The binder in this series came to cover a patch of beta strands and neighbouring loops on its target, a CHRD domain-containing protein from Flavobacteriia. The strands carried several methionines among polar residues, and the loops were mostly polar. Every structure and binding effect described here was predicted by computation, and none was measured.

Target sequence: MMKYFNAFASTTAKLTLALAISLGMASCSKDDDMKEDPKQSMTYNYAFSDAYSGSHANNFSAKMEVEEIDDNSSKITVTLMNTMDGEMYMVHAHDAADPANTPNGTPYNETPNSNVFVQMGTGNGGTITLSQTANMSYEDITANYEAFFVVHDPTQSISTTDISTYLVVGAFAR

Starting sequence of the 69-residue minibinder: QKLTKHQRERVVYQGEFLVNLKRNGELDVDNFTIAGMRKLISNLKQVDPEMTEAIDLAEEVLKQLEAQQ

This is the structural model for those sequences.
């Protein structure tokens, strides 16, 4: 046992890796037609906006994670860093412009897209996390969805037209 | 405290937005704090006490948060 265990331990490390690979491949081939592909995910970082003009501290930033749920939906998780305690942060997806939805001539739909991401949460003096199920596939969000990601300044009125009031503004899931 | 015009607009927007989150099934109580929700309730009542759906929902969220403490 001990001699076999020592050789087995060394061989087991190599054999375990080979067996794990073999078992994984056999499992995958057994269920390919009946199973979803492995979940995909991507993370995007958003710096404090250079266009911002206001009193919010400029060490604020955001991160977005997009995780596949199924063929028609994704989980979007937004992390806000260096939040002000007690302030109400609003985080929006805004589709690319559509004449019916751009009454002020903005380059984006001024009504946020609640099918993708429209959330509000309270800052805690540090890091907070907001999440939503998007009614859009991972592939569409990460490859096809032309939109803006906006984090509004909780210390100012919401503006759909004045980018200097946005703490973060960037291409959605990019 | 007397809210400015901009602060009143923001409070109304917050109340309406909270209701929309509930209607969309996207309201997550854990996105809020006790202190933040108390502030929203107080501000809503000051700005427009007739926003009863928003006020009642904010109070329900507060109760759930307090129950987690």
């Amino acid at each position: 046992m001990m001699k076999y265990f020592n050789a087995f331990a060394s061989t087991t490390a190599k054999l375990t890796l080979a067996l794990a690979i073999s078992l994984g491949m056999a499992s995958c081939s057994k269920d390919d037609d009946m199973k979803e592909d492995p979940k995909q995910s991507m993370t995007y970082n958003y710096a404090f906006s250079d266009a911002y003009s206001g009193s919010h501290a400029n060490n604020f930033s955001a991160k977005m994670e997009v995780e596949e749920i199924d063929d028609n939906s994704s989980k979007i998780t937004v992390t806000l860093m260096n939040t002000m305690d007690g302030e109400m942060y609003m985080v929006h997806a805004h589709d690319a412009a559509d004449p019916a939805n751009t009454p002020n001539g903005t380059p984006y739909n001024e009504t946020p897209n609640s099918n993708v991401f429209v959330q509000m949460g309270t800052g805690n003096g540090g890091t907070i996390t907001l999440s939503q199920t998007a009614n859009m596939s991972y592939e569409d969000i990460t490859a096809n969805y032309e939109a803006f990601f906006v984090v509004h300044d909780p210390t100012q009125s919401i503006s759909t037209t004045d980018i200097s009031t946005y703490l973060v503004v960037g291409a959605f899931a990019r | 405290q007397k809210l400015t015009k901009h602060q009143r607009e923001r409070v109304v927007y917050q109340g309406e937005f909270l209701v929309n989150l509930k209607r969309n099934g996207e309201l997550d109580v854990d996105n809020f704090t006790i202190a933040g929700m108390r502030k929203l309730i107080s501000n809503l009542k000051q700005v427009d006490p007739e926003m009863t759906e928003a006020i009642d929902l904010a109070e329900e969220v507060l109760k759930q948060l307090e129950a987690q403490q």

Each mutant was made from the working design, meaning the best one so far. At first that was the starting sequence, which could not be placed reliably on the target.

Per the model, Phe32 to Gln, in the binder's loop, probably impaired recognition of the target. The replacement traded an aromatic ring for a polar amide, but neither version had a dependable pose, so contacts could not explain the result.

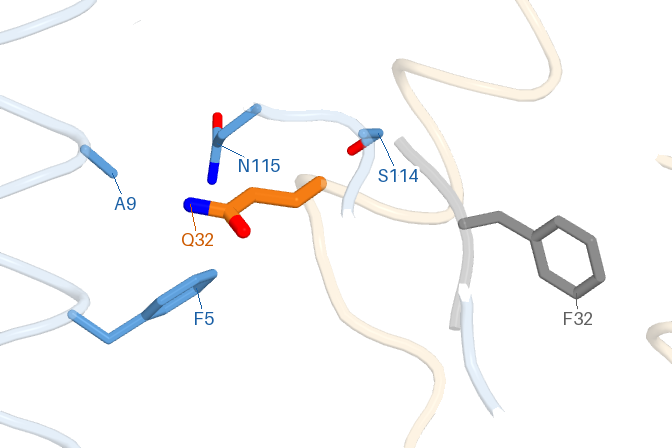
Phe32 to Gln, with the old binder laid onto the new pose, the old side chain gray, the new one orange, and target Phe5, Ala9, Ser114 and Asn115 blue. Each close-up shows one of several predicted models, with close polar atoms joined by dashes; the text counts only contacts that most of the models share.

The next mutant combined Leu21 to Ser, in helix 1, with Phe32 to Ile, and the predicted verdict was an impaired binder. Both replacements reduced nonpolar bulk. The placement remained uncertain, and their effects could not be separated.

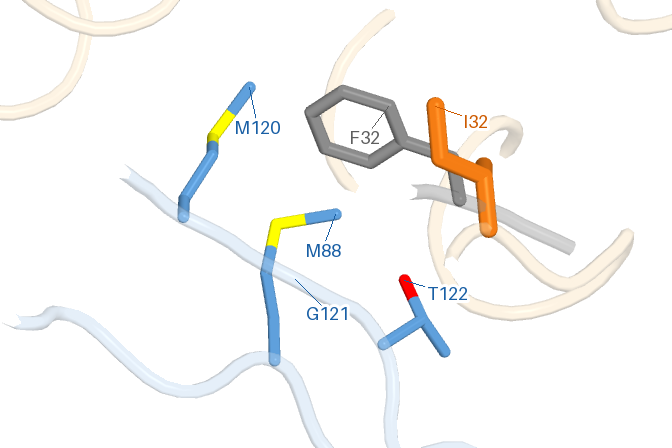
Phe32 to Ile, with target Met88, Met120, Gly121 and Thr122.

In this model, Leu21 to Tyr appeared to leave the binder worse at binding the target. A larger, aromatic side chain on helix 1 did not settle the pose either, leaving no contacts to interpret.

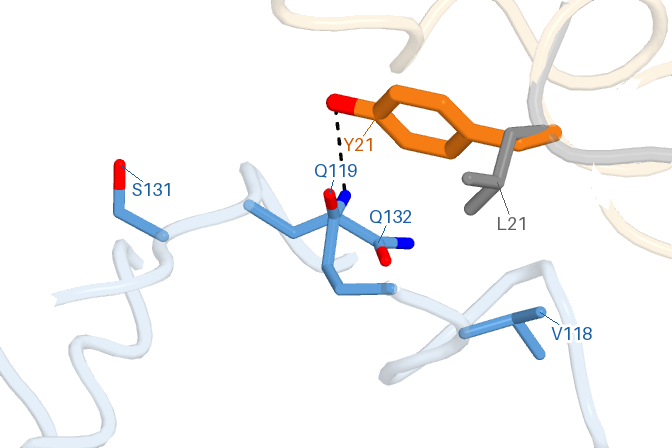
Leu21 to Tyr, with the old binder laid onto the new pose and target Val118, Gln119, Ser131 and Gln132.

The mutant carrying Gln14 to Glu in helix 1 and Glu26 to Arg in the loop was predicted to perform far better than the working design. A well-defined complex now emerged. Glu14 lay against target Met88 and Met90, presumably through its nonpolar stem. Arg26 rested on target Val118 and Gln132 and hydrogen-bonded to the Val118 backbone, while its own backbone bonded to target Gln119. Arginine suits exposed backbone because its long side chain can donate hydrogen bonds to carbonyl oxygens. This mutant alone could not apportion the credit, and both replacements were carried forward.

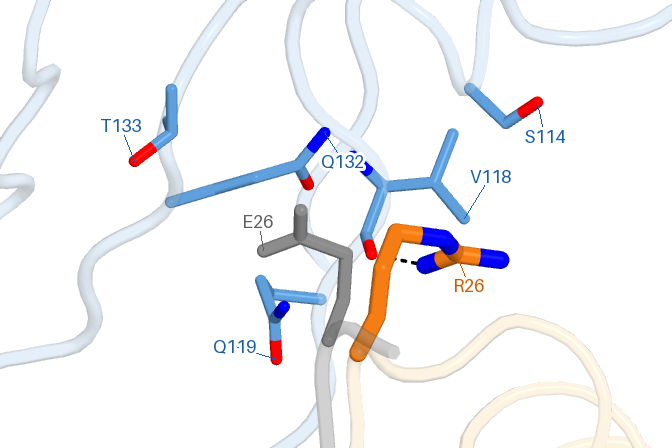
Glu26 to Arg, with target Ser114, Val118, Gln119 and Gln132.

Phe32 to Asn, applied together with Gly36 to Trp in helix 2, yielded a far looser predicted binder. Phe32 had nestled against target Met88, Met120 and Gly121, while Gly36 had only grazed target Gly86, Met88 and Thr122. The mutant had no reliable placement. Lost nonpolar packing, crowding by tryptophan, or both could have been responsible.

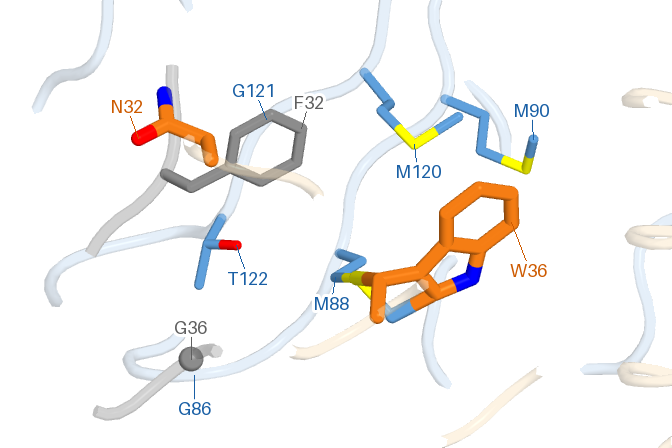
Phe32 to Asn and Gly36 to Trp, with target Gly86, Met88, Met120 and Thr122.

Arg26 to Glu, the prediction suggested, left the binder holding the target less tightly. Glutamate kept the backbone bond to target Gln119 and the contact with Gln132 but lost those with Val118, consistent with a side chain unable to donate to a carbonyl. A new bond from binder Glu9 to target Ser157 did not compensate. This reversal isolated a contribution from Arg26, and it also showed that Glu14 was enough to give the starting sequence a defined pose.

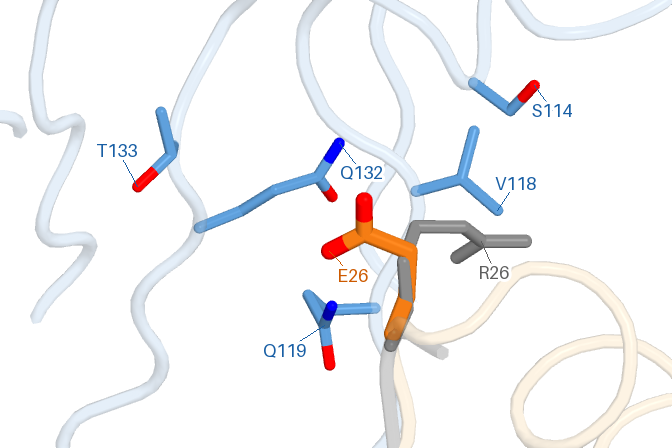
Arg26 to Glu, with target Val118, Gln119 and Gln132.

According to the model, Arg10 to Glu, in helix 1, severely impaired recognition. Arg10 had hydrogen-bonded to the backbone of target Met88, Asp153, Pro154 and Gln156 and leaned on Pro154. Glutamate merely brushed Pro154, Gln156 and Ser157, probably because an acid was a poor partner for backbone oxygens. Farther away, binder Phe17 lost contact with target His92, and binder Leu21 and Asn31 lost their contacts with target Met120, although binder Glu14 gained one there.

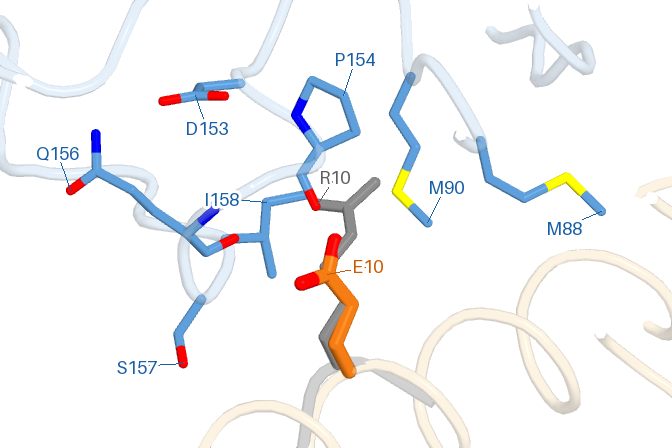
Arg10 to Glu, with target Met88, Asp153, Pro154 and Gln156.

For Asn31 to Tyr in the loop with Lys39 to Ser in helix 2, the computed verdict was a greatly impaired binder. Asn31 had hydrogen-bonded to target Gln119 and the Met120 backbone, paired backbone to backbone with Thr122, and touched Leu130. Lys39 had formed a salt bridge with target Glu87. With both the small amide and the positive charge gone, the pose became uncertain, and neither loss could be singled out.

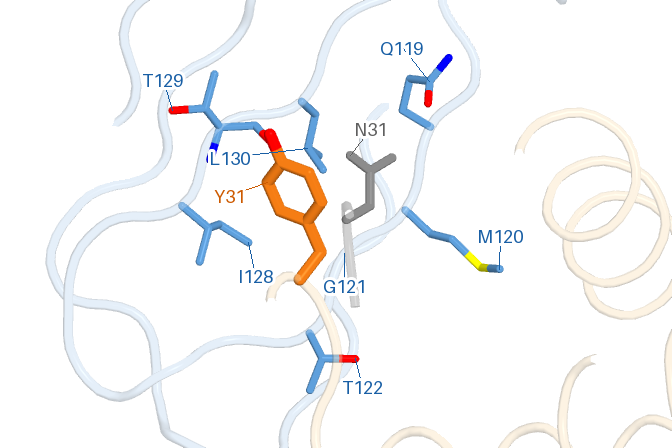
Asn31 to Tyr, with target Gln119, Met120, Thr122 and Leu130.

In the model, Leu21 to Met appeared to make binding worse. Leucine had sat against target Gln119 and Met120, whereas methionine hardly reached them, and binder Asn31 lost its bond to the Met120 backbone. Both side chains are nonpolar, so leucine's branched shape may have mattered.

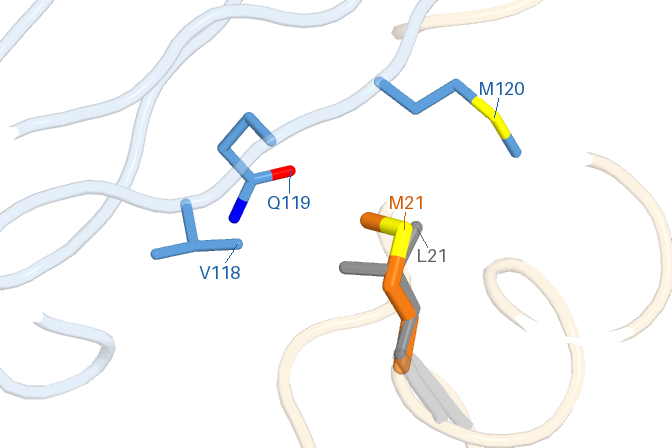
Leu21 to Met, with target Val118, Gln119 and Met120.

The mutant with His6 to Asn in helix 1 and Arg26 to Val was computed to perform worse than the working design. His6 had hydrogen-bonded to target Ser157, which Asn6 only skimmed. Val26, like glutamate before it, kept the contacts with target Gln119 and Gln132 but lost Val118. Binder Asn31 also lost its bond to target Met120. The result fitted a role for the arginine side chain, although either replacement could have contributed.

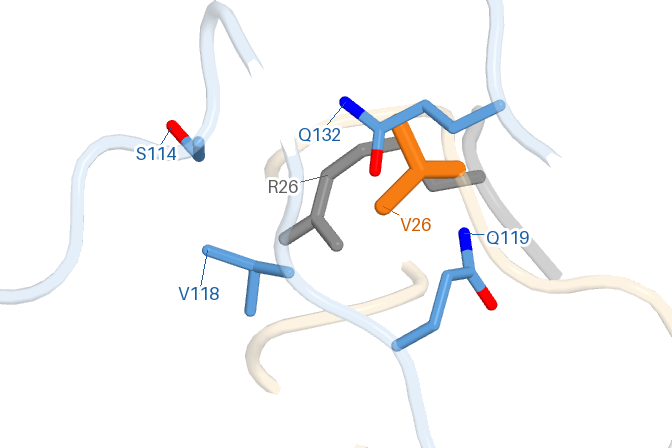
Arg26 to Val, with target Ser114, Val118, Gln119 and Gln132.

Glu14 to Ile and Leu21 to His, applied together, yielded a much looser binder in the prediction. Glu14 had covered target Met88 and Met90, and Leu21 had met Gln119 and Met120, but the mutant could not be placed with confidence. Polar histidine may have suited its site poorly, though isoleucine's share was unknown.

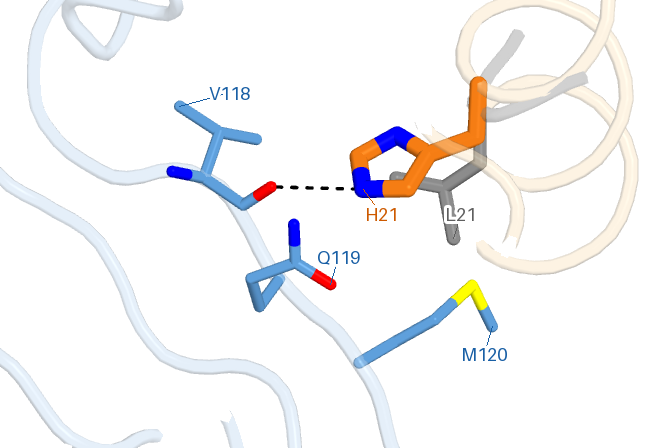
Leu21 to His, with target Val118, Gln119 and Met120.

Arg10 to Leu was expected to leave the binder holding on far less tightly. Leucine found target Ile158 but made none of arginine's bonds to the target backbone, and binder Phe17 again parted from target His92. Since a neutral side chain also fared badly, charge repulsion was unlikely to be the whole explanation for glutamate. The loss of a positively charged hydrogen-bond donor fitted both cases.

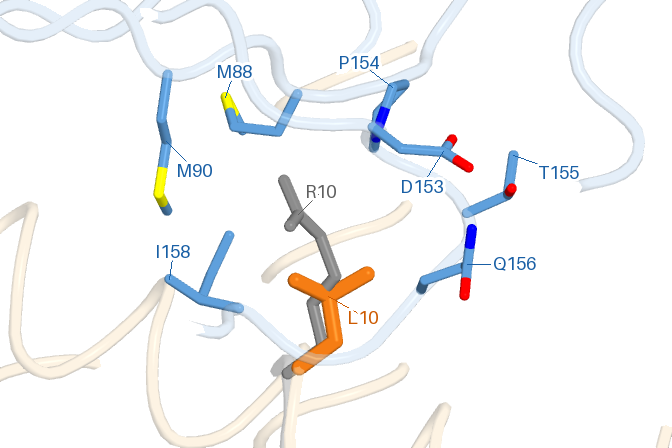
Arg10 to Leu, with target Met88, Asp153, Pro154 and Ile158.

Per the model, Arg10 to Val with Tyr13 to Met, both in helix 1, greatly impaired recognition. No trustworthy pose remained. Valine could not supply arginine's hydrogen bonds, and methionine removed a ring that had lain against target Met90 and Ile158. Losing Arg10 had already been costly by itself, so this mutant revealed little about Tyr13.

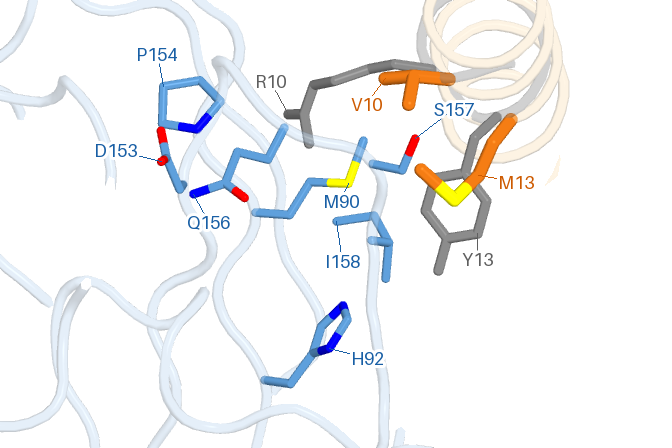
Arg10 to Val and Tyr13 to Met, laid onto the earlier design's pose, with target Met90, Asp153, Pro154 and Ile158.

For Phe17 to Thr, in helix 1, the predicted verdict was an improved binder. Phenylalanine had touched target Met90, His92, Val118, Gln119 and Met120. Threonine kept only Met120, and binder Leu40 lost its contact with target Met88. The contacts therefore did not explain the gain, although a smaller side chain may have let the helix seat more comfortably. Thr17 was carried forward.

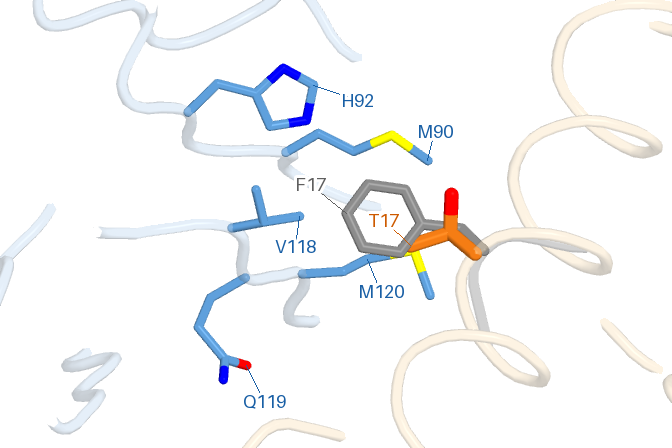
Phe17 to Thr, with target Met90, His92, Val118, Gln119 and Met120.

In this model, His6 to Asn on its own appeared to leave binding no better or worse. In the current working design, His6 bonded to target Ser157 through its own backbone, and asparagine did likewise. This pointed toward Val26 as the cause of the earlier paired setback, though the background had since changed. His6 stayed.

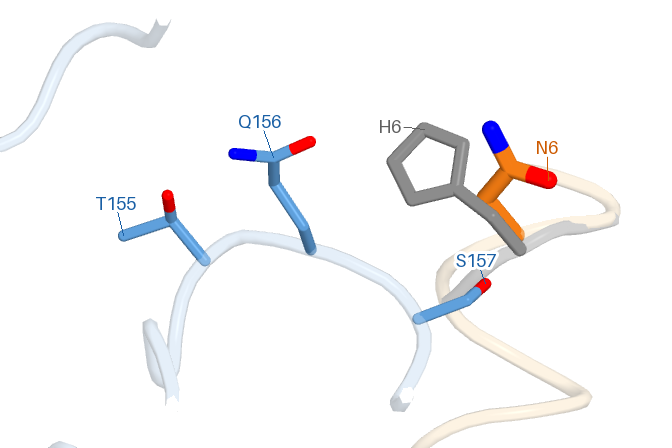
His6 to Asn, with target Thr155, Gln156 and Ser157.

The Arg10 to Lys mutant was predicted to perform about on par with the working design. Arginine had bonded to the backbone of target Met88 and Asp153 and rested on Met90 and Pro154. Lysine bonded to the backbone of Met88 and Pro154 and still rested on Pro154, while binder Arg26 gained a bond to the backbone of target Thr133. A long, positively charged donor thus seemed to be what this site needed. Arg10 was retained.

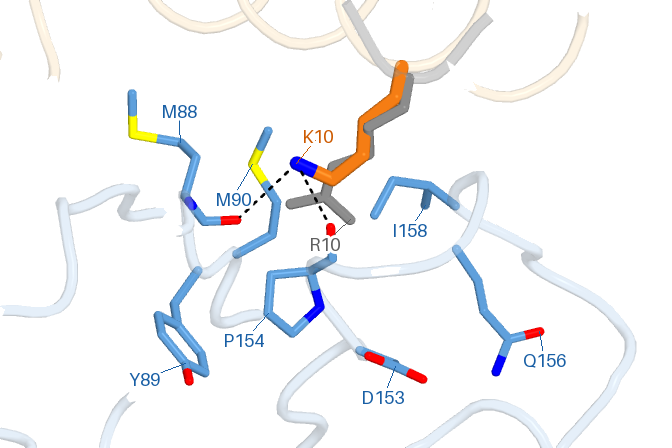
Arg10 to Lys, with target Met88, Met90, Asp153 and Pro154.

The best design overall carried Gln14 to Glu, Phe17 to Thr and Glu26 to Arg. It was predicted to bind far better than the start, with a confidently modelled interface.

Final sequence: QKLTKHQRERVVYEGETLVNLKRNGRLDVDNFTIAGMRKLISNLKQVDPEMTEAIDLAEEVLKQLEAQQ

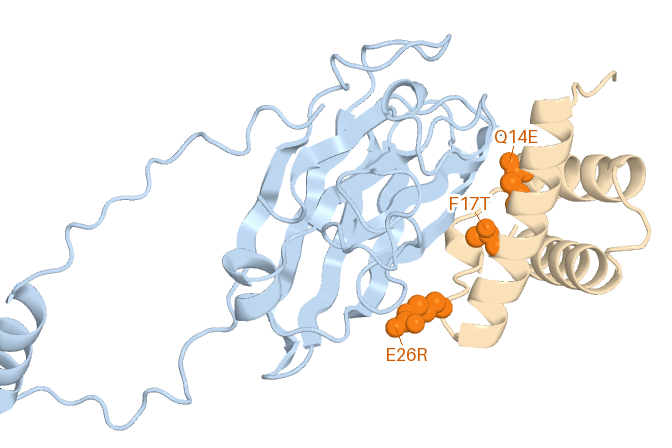
The final complex, with the target pale blue, the binder pale orange, and side chains that differ from the start as orange spheres.

Taken together, the predictions favored a binder that covered the target's methionines and offered hydrogen bonds to the nearby backbone. The clearest preference was for a long, positive donor, arginine or lysine, at binder position 10. Arginine was also favored at position 26, where in the final complex its side chain bonded to the backbone of target Ser114 instead of Val118.

Over target Met88, Met90 and Met120, the favored binder placed Tyr13, Glu14, Thr17, Leu18, Leu21 and Phe32, with a small side chain preferred to an aromatic ring at position 17. Binder Asn31 added hydrogen bonds along a target strand, and Lys39 paired with target Glu87, although these two were only tested together. Position 6, bonding through its backbone, accepted histidine or asparagine. The predictions argued against acidic or purely nonpolar side chains at position 10 and probably 26, against replacing Leu21 or Phe32, and against assuming that a side chain with more contacts made a better binder.